The target was an FeS cluster biogenesis domain-containing protein from Paenibacillus, or possibly a single domain of it. The site consisted of a helical stretch, the loop following it, and another loop from further along the chain. The binder was a nanobody. Every structure and binding outcome described here was predicted by computer, and none was measured.

The target sequence was: MQITLDQAAKEMISRQLGDQEGQLRLVYDTEGCGCYGITVLHIVNKPQPHDEKLLNDDFPFWVDPQHAVFYEDQLTLKGEPVTRSFKLSGQSQSYNLNMRLEDQR

The starting nanobody was: EVQLVESGGGLVQPGGSLRLSCAASGFPFRDYTIAWFRQAPGKEREGVSGIIIRVGVTYYADSVKGRFTISSDNAKNTVYLQMNSLRPEDTAVYYCARSNSSYIRSLSEENFPYWGKGTLVTVSS

Computed backbone of the complex, before any changes:
Amino acid sequence: MQITLDQAAKEMISRQLGDQEGQLRLVYDTEGCGCYGITVLHIVNKPQPHDEKLLNDDFPFWVDPQHAVFYEDQLTLKGEPVTRSFKLSGQSQSYNLNMRLEDQR
Amino acid sequence: EVQLVESGGGLVQPGGSLRLSCAASGFPFRDYTIAWFRQAPGKEREGVSGIIIRVGVTYYADSVKGRFTISSDNAKNTVYLQMNSLRPEDTAVYYCARSNSSYIRSLSEENFPYWGKGTLVTVSS
Repeated sequence: MQITLDQAAKEMISRQLGDQEGQLRLVYDTEGCGCYGITVLHIVNKPQPHDEKLLNDDFPFWVDPQHAVFYEDQLTLKGEPVTRSFKLSGQSQSYNLNMRLEDQR
Repeated sequence: EVQLVESGGGLVQPGGSLRLSCAASGFPFRDYTIAWFRQAPGKEREGVSGIIIRVGVTYYADSVKGRFTISSDNAKNTVYLQMNSLRPEDTAVYYCARSNSSYIRSLSEENFPYWGKGTLVTVSS
């Protein structure tokens, strides 16, 4: 499973990292919806012990394997600077059109 | 051995342009931030611009925004500083520096342990 970033996403993530180390984690959050979860992007110091690495040459990206089954093998992450959010999509569907970046370091 | 070699300095009239080059060797080029600093006579050294090589993210001091452009050629392990609309206050020795980690976005000298010898830029009529 791999993830590809556009330039806006790279710039927005780099801005949030600042001069501190950090890693990225796709989190499937089921709170607040009852029936359906929502994907959120976290900055963390370390991945969870069971996390699996996403192929990406820009940043270290991780995902919980229990949630990885929800996603296509090839993901695209686009940044939206005006709304300060991201669009996560695959080849055939979108997973979140207004995904937040949360700094959990 | 980490090496950073600046070139392209010289004498230019106000309003003119120069392109500086920083040839890097001795380290994995994509794993660091490269930045330009400058020091005018009798003044403290200040940050000018930086580029996070792996992701191509660039940043600038307020004094040079809109006039200077930093870029890289990853195949040649080289960083460029295109300086347009030059002013007499841009007169300085310009240094290329390498960061201590991959995603440095500030222009604080404490984050840049490796330096070139510098190239002189003089802006005068």

Residues were numbered sequentially along each chain, without an antibody numbering scheme. On the target, the helical stretch ran from Gln7 to Leu17, and the loops contributed Gly18, Asp19, Glu21 and Asp57 to Pro60. The nanobody approached mainly with CDR2 and CDR3. Each trial was compared with the parent sequence, meaning the best design up to that point.

The first trial changed Ser106 to Lys in CDR3, and by the model the nanobody became less likely to bind. The serine had hydrogen-bonded to the target's Asp19 through both backbone and side chain. Lysine offered a complementary charge, but the variant could not be placed with confidence, so its long side chain may have been a poor fit.

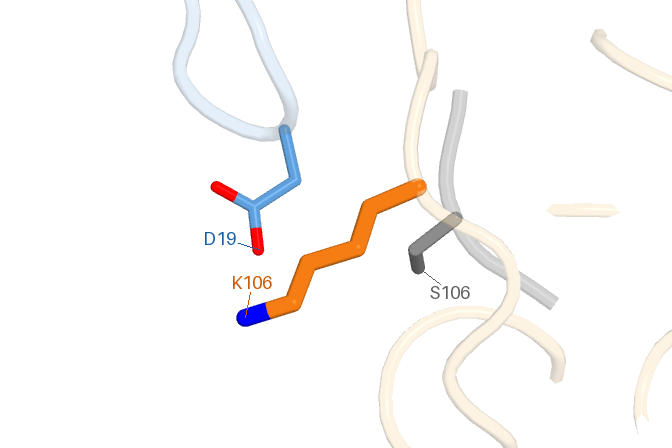
Ser106 to Lys beside the target's Asp19, with the old side chain in gray, the new one in orange and target residues in blue. These views use one predicted model apiece and draw its polar contacts as dashes; the description keeps to bonds found in a majority of the models.

Next came Ser106 to Ala, which also left binding less likely in the model. No reliable pose emerged. Alanine is small but has no hydroxyl, which suggested that the serine's own hydrogen bond to Asp19 mattered in this parent sequence.

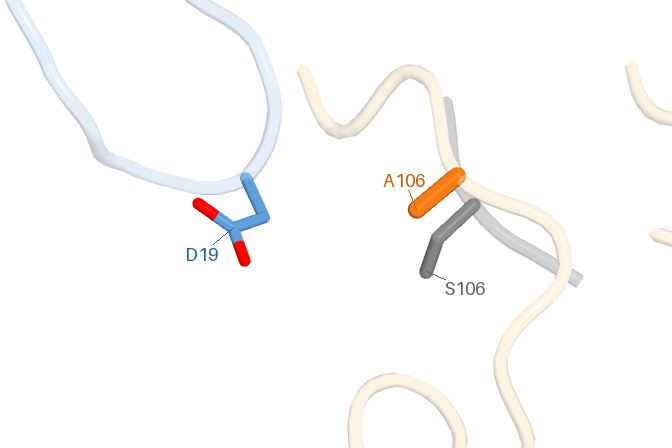
Ser106 to Ala, with the target's Asp19.

The third trial paired Ile104 to Val with Arg105 to Lys, and the model judged the result less likely to bind. Ile104 had rested against the target's Asp19, while Arg105 had made a backbone hydrogen bond to it and lain near the target's like-charged Arg15. The mutations shortened both side chains and kept the positive charge. The pose was uncertain, and their effects could not be separated.

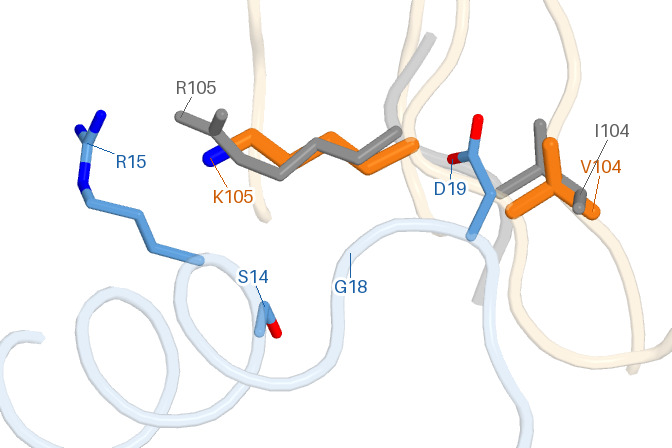
Ile104 to Val and Arg105 to Lys, laid onto the earlier design's pose, with the target's Ser14, Arg15, Gly18 and Asp19.

With Ser108 to Lys, also in CDR3, the nanobody was more likely to bind, by the model. Neither residue made a lasting contact with the target, so contacts did not explain the gain, although a general attraction toward the acidic Asp19 was conceivable. Lys108 entered the parent sequence.

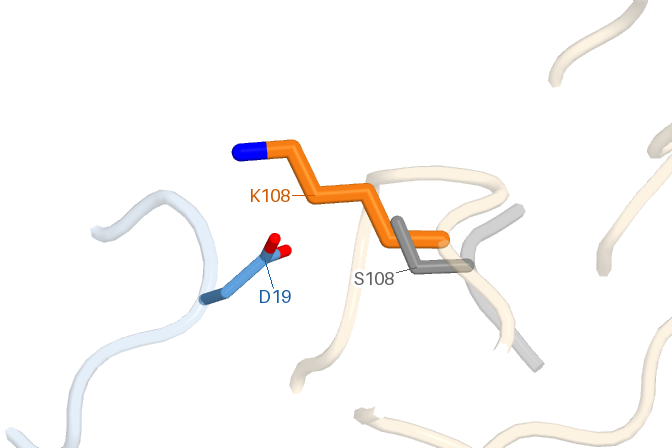
Ser108 to Lys, with the target's Asp19.

Ser106 to Asn followed, and predicted binding became far less likely. Asparagine can form hydrogen bonds, yet this variant too lacked a dependable pose. Taken together, the mutations at 106 suggested that a small side chain with a hydroxyl suited the approach to Asp19 at this stage.

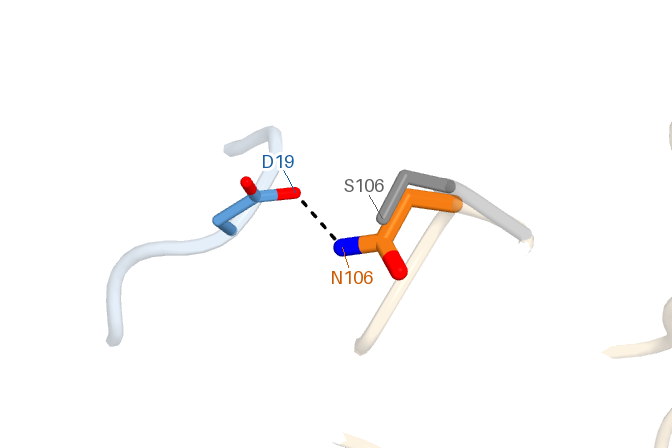
Ser106 to Asn, with the target's Asp19.

The sixth trial took Arg105 to Tyr and gave a design the model found far more likely to bind. The arginine had lain against the target's Ser14 and Arg15, bringing positive charges together. Tyrosine kept those contacts, hydrogen-bonded to Arg15, and settled against Gly18 with a hydrogen bond between the backbones. Replacing repulsion with a neutral, polar ring was a plausible reason for the gain.

The surrounding interface shifted too. The nanobody's Tyr103 gained contact with the target's Asp58 and Pro60, and Lys108 formed a salt bridge with Asp19. Meanwhile Arg54 lost its hydrogen bond to the target's Asp57 backbone, and Ser106 let go of Asp19, so those bonds were evidently dispensable in the new arrangement. Tyr105 was carried forward.

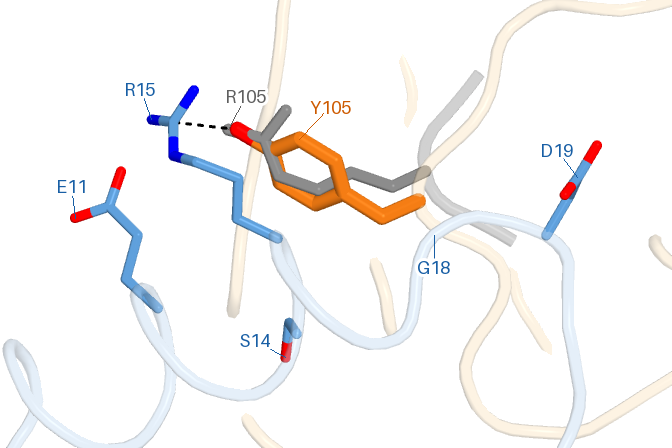
Arg105 to Tyr, with the target's Glu11, Ser14, Arg15, Gly18 and Asp19.

Combining Val57 to Ala in CDR2 with Tyr105 to Met made binding far less likely, according to the model. Val57 had nestled against Lys10, Glu11 and Ser14 on the target's helix. Alanine offered less surface there, and methionine lacked tyrosine's ring and hydroxyl. The model settled on no clear pose, and either mutation could have been responsible.

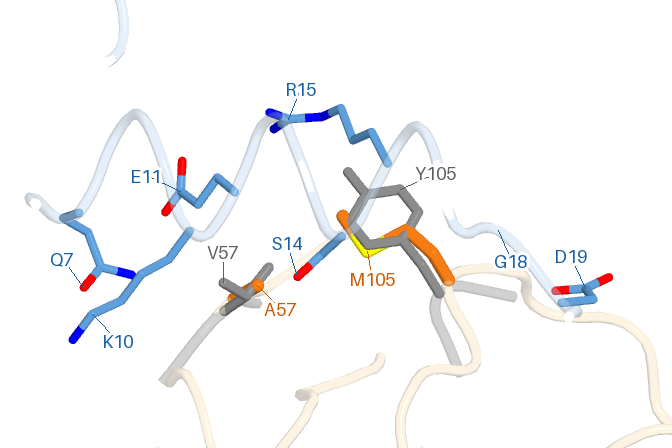
Val57 to Ala and Tyr105 to Met, with the target's Gln7, Lys10, Glu11, Ser14, Arg15, Gly18 and Asp19.

Tyr105 to His, on its own, was less likely to bind by the model. Histidine kept the contacts with Ser14, Arg15 and Gly18, including the backbone bond, but not the hydrogen bond to Arg15. The nanobody's Val55 also lost its backbone bond to the target's Gln7. A ring alone seemed insufficient, perhaps because this one lacked tyrosine's reach.

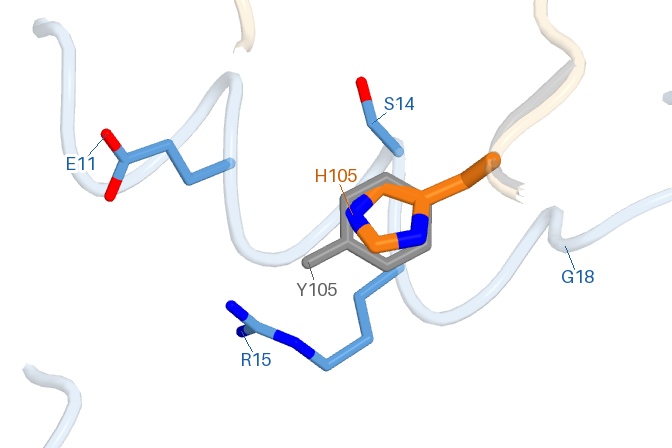
Tyr105 to His, with the target's Glu11, Ser14, Arg15 and Gly18.

In the ninth trial, Ile104 to Gly, the modelled likelihood of binding fell sharply. Isoleucine had leaned on Asp19, whereas glycine only grazed Gly18 and Asp19. The Lys108 salt bridge and the contact of Tyr103 with Asp58 disappeared. The nanobody's Asn111 gained a hydrogen bond to Asp19 and its Glu110 no longer crowded that like charge, but this did not compensate. Isoleucine may have both supplied contact surface and braced CDR3.

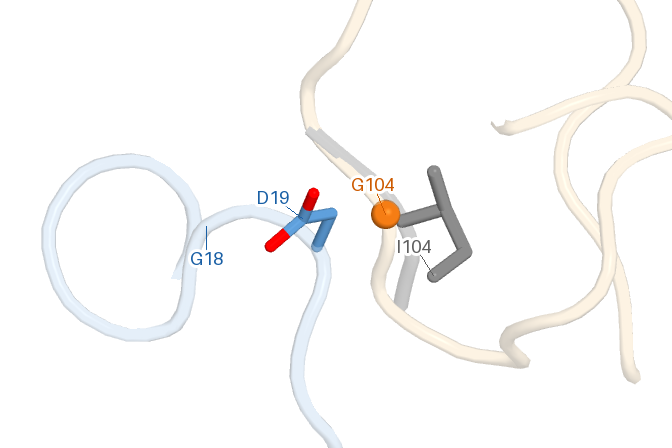
Ile104 to Gly, with the target's Gly18 and Asp19.

Gly56 to Asp in CDR2 then came with Asn111 to Lys in CDR3, and the model rated the pair more likely to bind. Position 56 kept its backbone hydrogen bond to Gln7. Asn111 had only brushed Asp19, but lysine lay against it and hydrogen-bonded to its backbone. Glu110 was no longer close to Asp19, and Tyr103 lost some contact with Asp58. A positive side chain suited this acidic spot, though neither mutation was tested alone. Both joined the parent sequence.

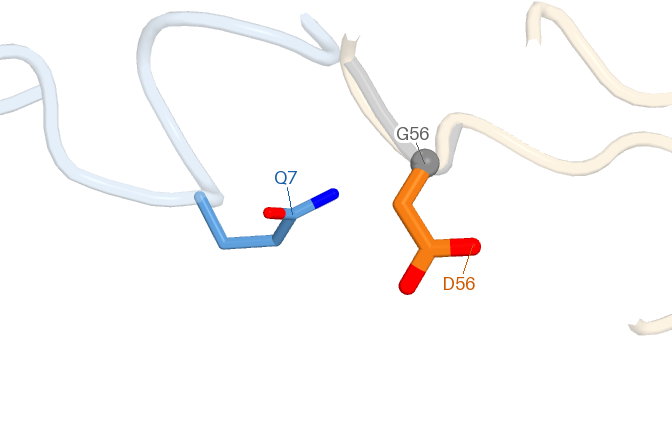
Gly56 to Asp, with the target's Gln7.

Arg30 to His in CDR1, together with Val55 to His in CDR2, produced a nanobody far less likely to bind in the model. Arg30 had formed a salt bridge with the target's Asp57, and Val55 had sat against Lys10, Asp58 and Phe59. A mostly neutral histidine would be a poor substitute in the salt bridge and a bulky one for valine. No trustworthy pose remained, and the loss could not be assigned to either.

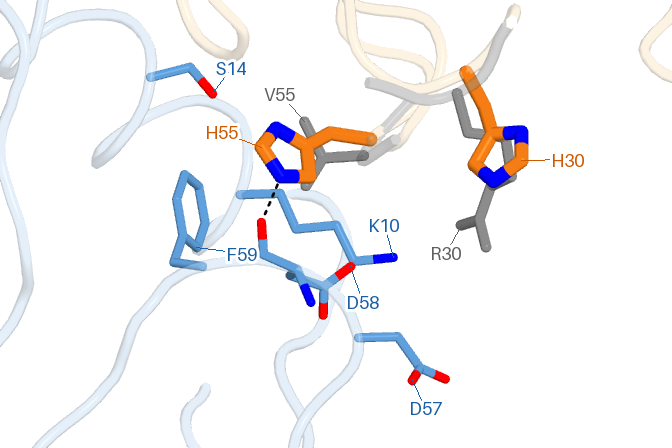
Arg30 to His and Val55 to His, with the target's Lys10, Ser14, Asp57, Asp58 and Phe59.

The twelfth trial made Tyr105 to Arg and Lys108 to Arg, and the model again considered binding far less likely. Arg108 preserved the salt bridge with Asp19, and Tyr103 regained contact with Asp58. Arg105 kept the backbone bond to Gly18, but gave up the Ser14 contact and the hydrogen bond to Arg15, and restored the repulsion. The sixth trial pointed to position 105 as the likelier cause.

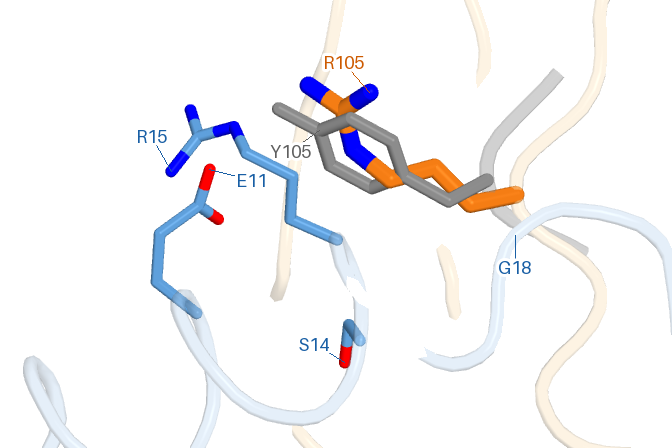
Tyr105 to Arg, with the target's Glu11, Ser14, Arg15 and Gly18.

After Val55 to Gln, the design was much less likely to bind, by the model. Glutamine retained valine's contacts and even added a hydrogen bond to the Asp58 backbone, so the contacts did not explain the drop. Possibly a longer, polar side chain was costly to bury beside the target's Phe59.

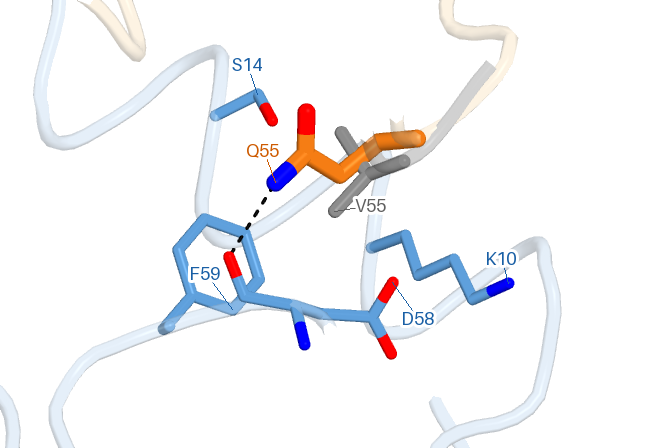
Val55 to Gln, with the target's Lys10, Ser14, Asp58 and Phe59.

Arg54 to Lys in CDR2, made alongside Lys111 to Tyr, left the predicted chance of binding far lower. Arg54 had lain along the target's Asp57 and Asp58, with a salt bridge to Asp57, while lysine scarcely reached them despite having the same charge. Tyr111 still touched and hydrogen-bonded to Asp19, but the Lys108 salt bridge was gone. Charge pairing had suffered at both loops, and either loss might have mattered.

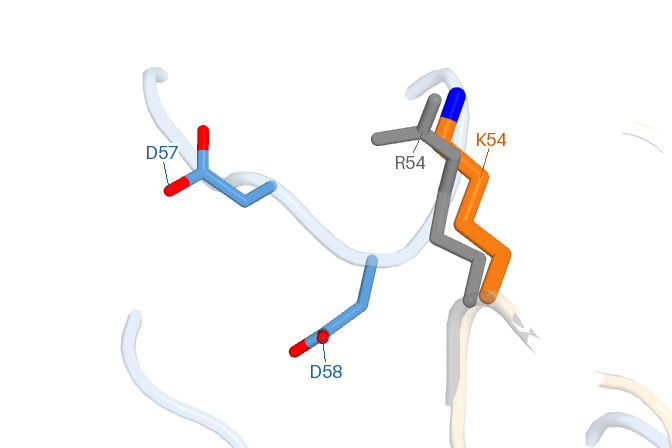
Arg54 to Lys, with the target's Asp57 and Asp58.

When Tyr103 went to Thr, the model called the nanobody less likely to bind. Tyrosine had spanned the target's Leu17, Phe59 and Pro60 and hydrogen-bonded to the Asp58 backbone. Threonine reached only Leu17, and a new contact between Ser106 and Asp19 did not make up for it. This hydrophobic patch appeared to need the larger ring.

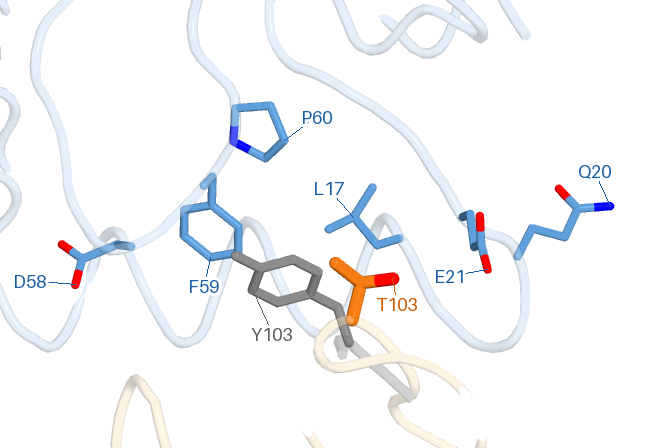
Tyr103 to Thr, with the target's Leu17, Gln20, Glu21, Asp58, Phe59 and Pro60.

Val55 to Ala made the design far less likely to bind, by the model. Alanine still touched Phe59 but lost Lys10, Asp58 and the backbone bond to Gln7. With the glutamine result, this suggested a spot fitted to a compact, branched, nonpolar side chain.

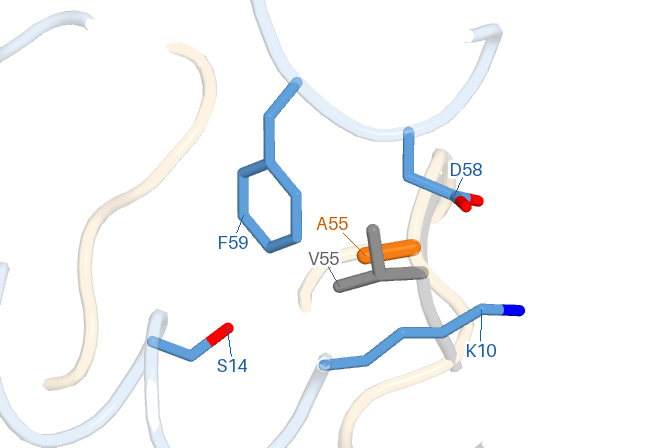
Val55 to Ala, with the target's Lys10, Ser14, Asp58 and Phe59.

The best design overall was therefore the one from the tenth trial, carrying Gly56 to Asp, Arg105 to Tyr, Ser108 to Lys and Asn111 to Lys. Its interface was confidently predicted, and by the model it was far more likely to bind than the starting nanobody.

Its sequence was: EVQLVESGGGLVQPGGSLRLSCAASGFPFRDYTIAWFRQAPGKEREGVSGIIIRVDVTYYADSVKGRFTISSDNAKNTVYLQMNSLRPEDTAVYYCARSNSSYIYSLKEEKFPYWGKGTLVTVSS

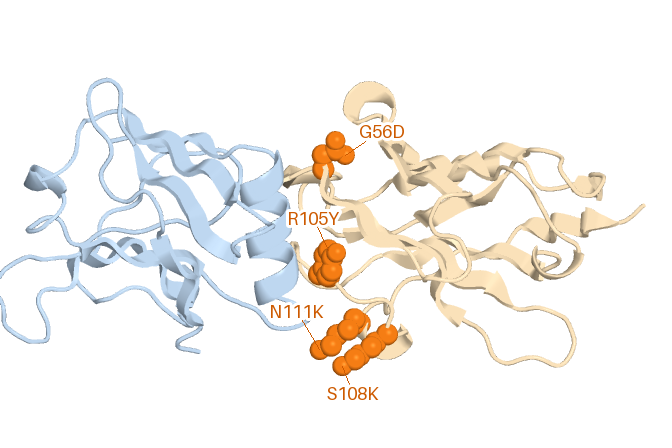
The whole final complex, with the target in pale blue, the nanobody in pale orange and the side chains that differ from the start as orange spheres.

For this target, the predictions favored tyrosine at binder position 105 against Ser14, Arg15 and Gly18, and another at 103 across Leu17, Phe59 and Pro60. They favored valine at 55 beside Phe59 and isoleucine at 104 against Asp19. The best design also met the target's acidic loops with positive side chains, Lys108 and Lys111 at Asp19 and Arg30 and Arg54 at Asp57, and set Val57 against the helix, although of these only Lys108 was tested alone. The predictions argued against putting a positive charge beside the target's Arg15, shrinking the side chains at 103 or 104, making 55 smaller or more polar, and replacing Ser106, at least while it bonded to Asp19.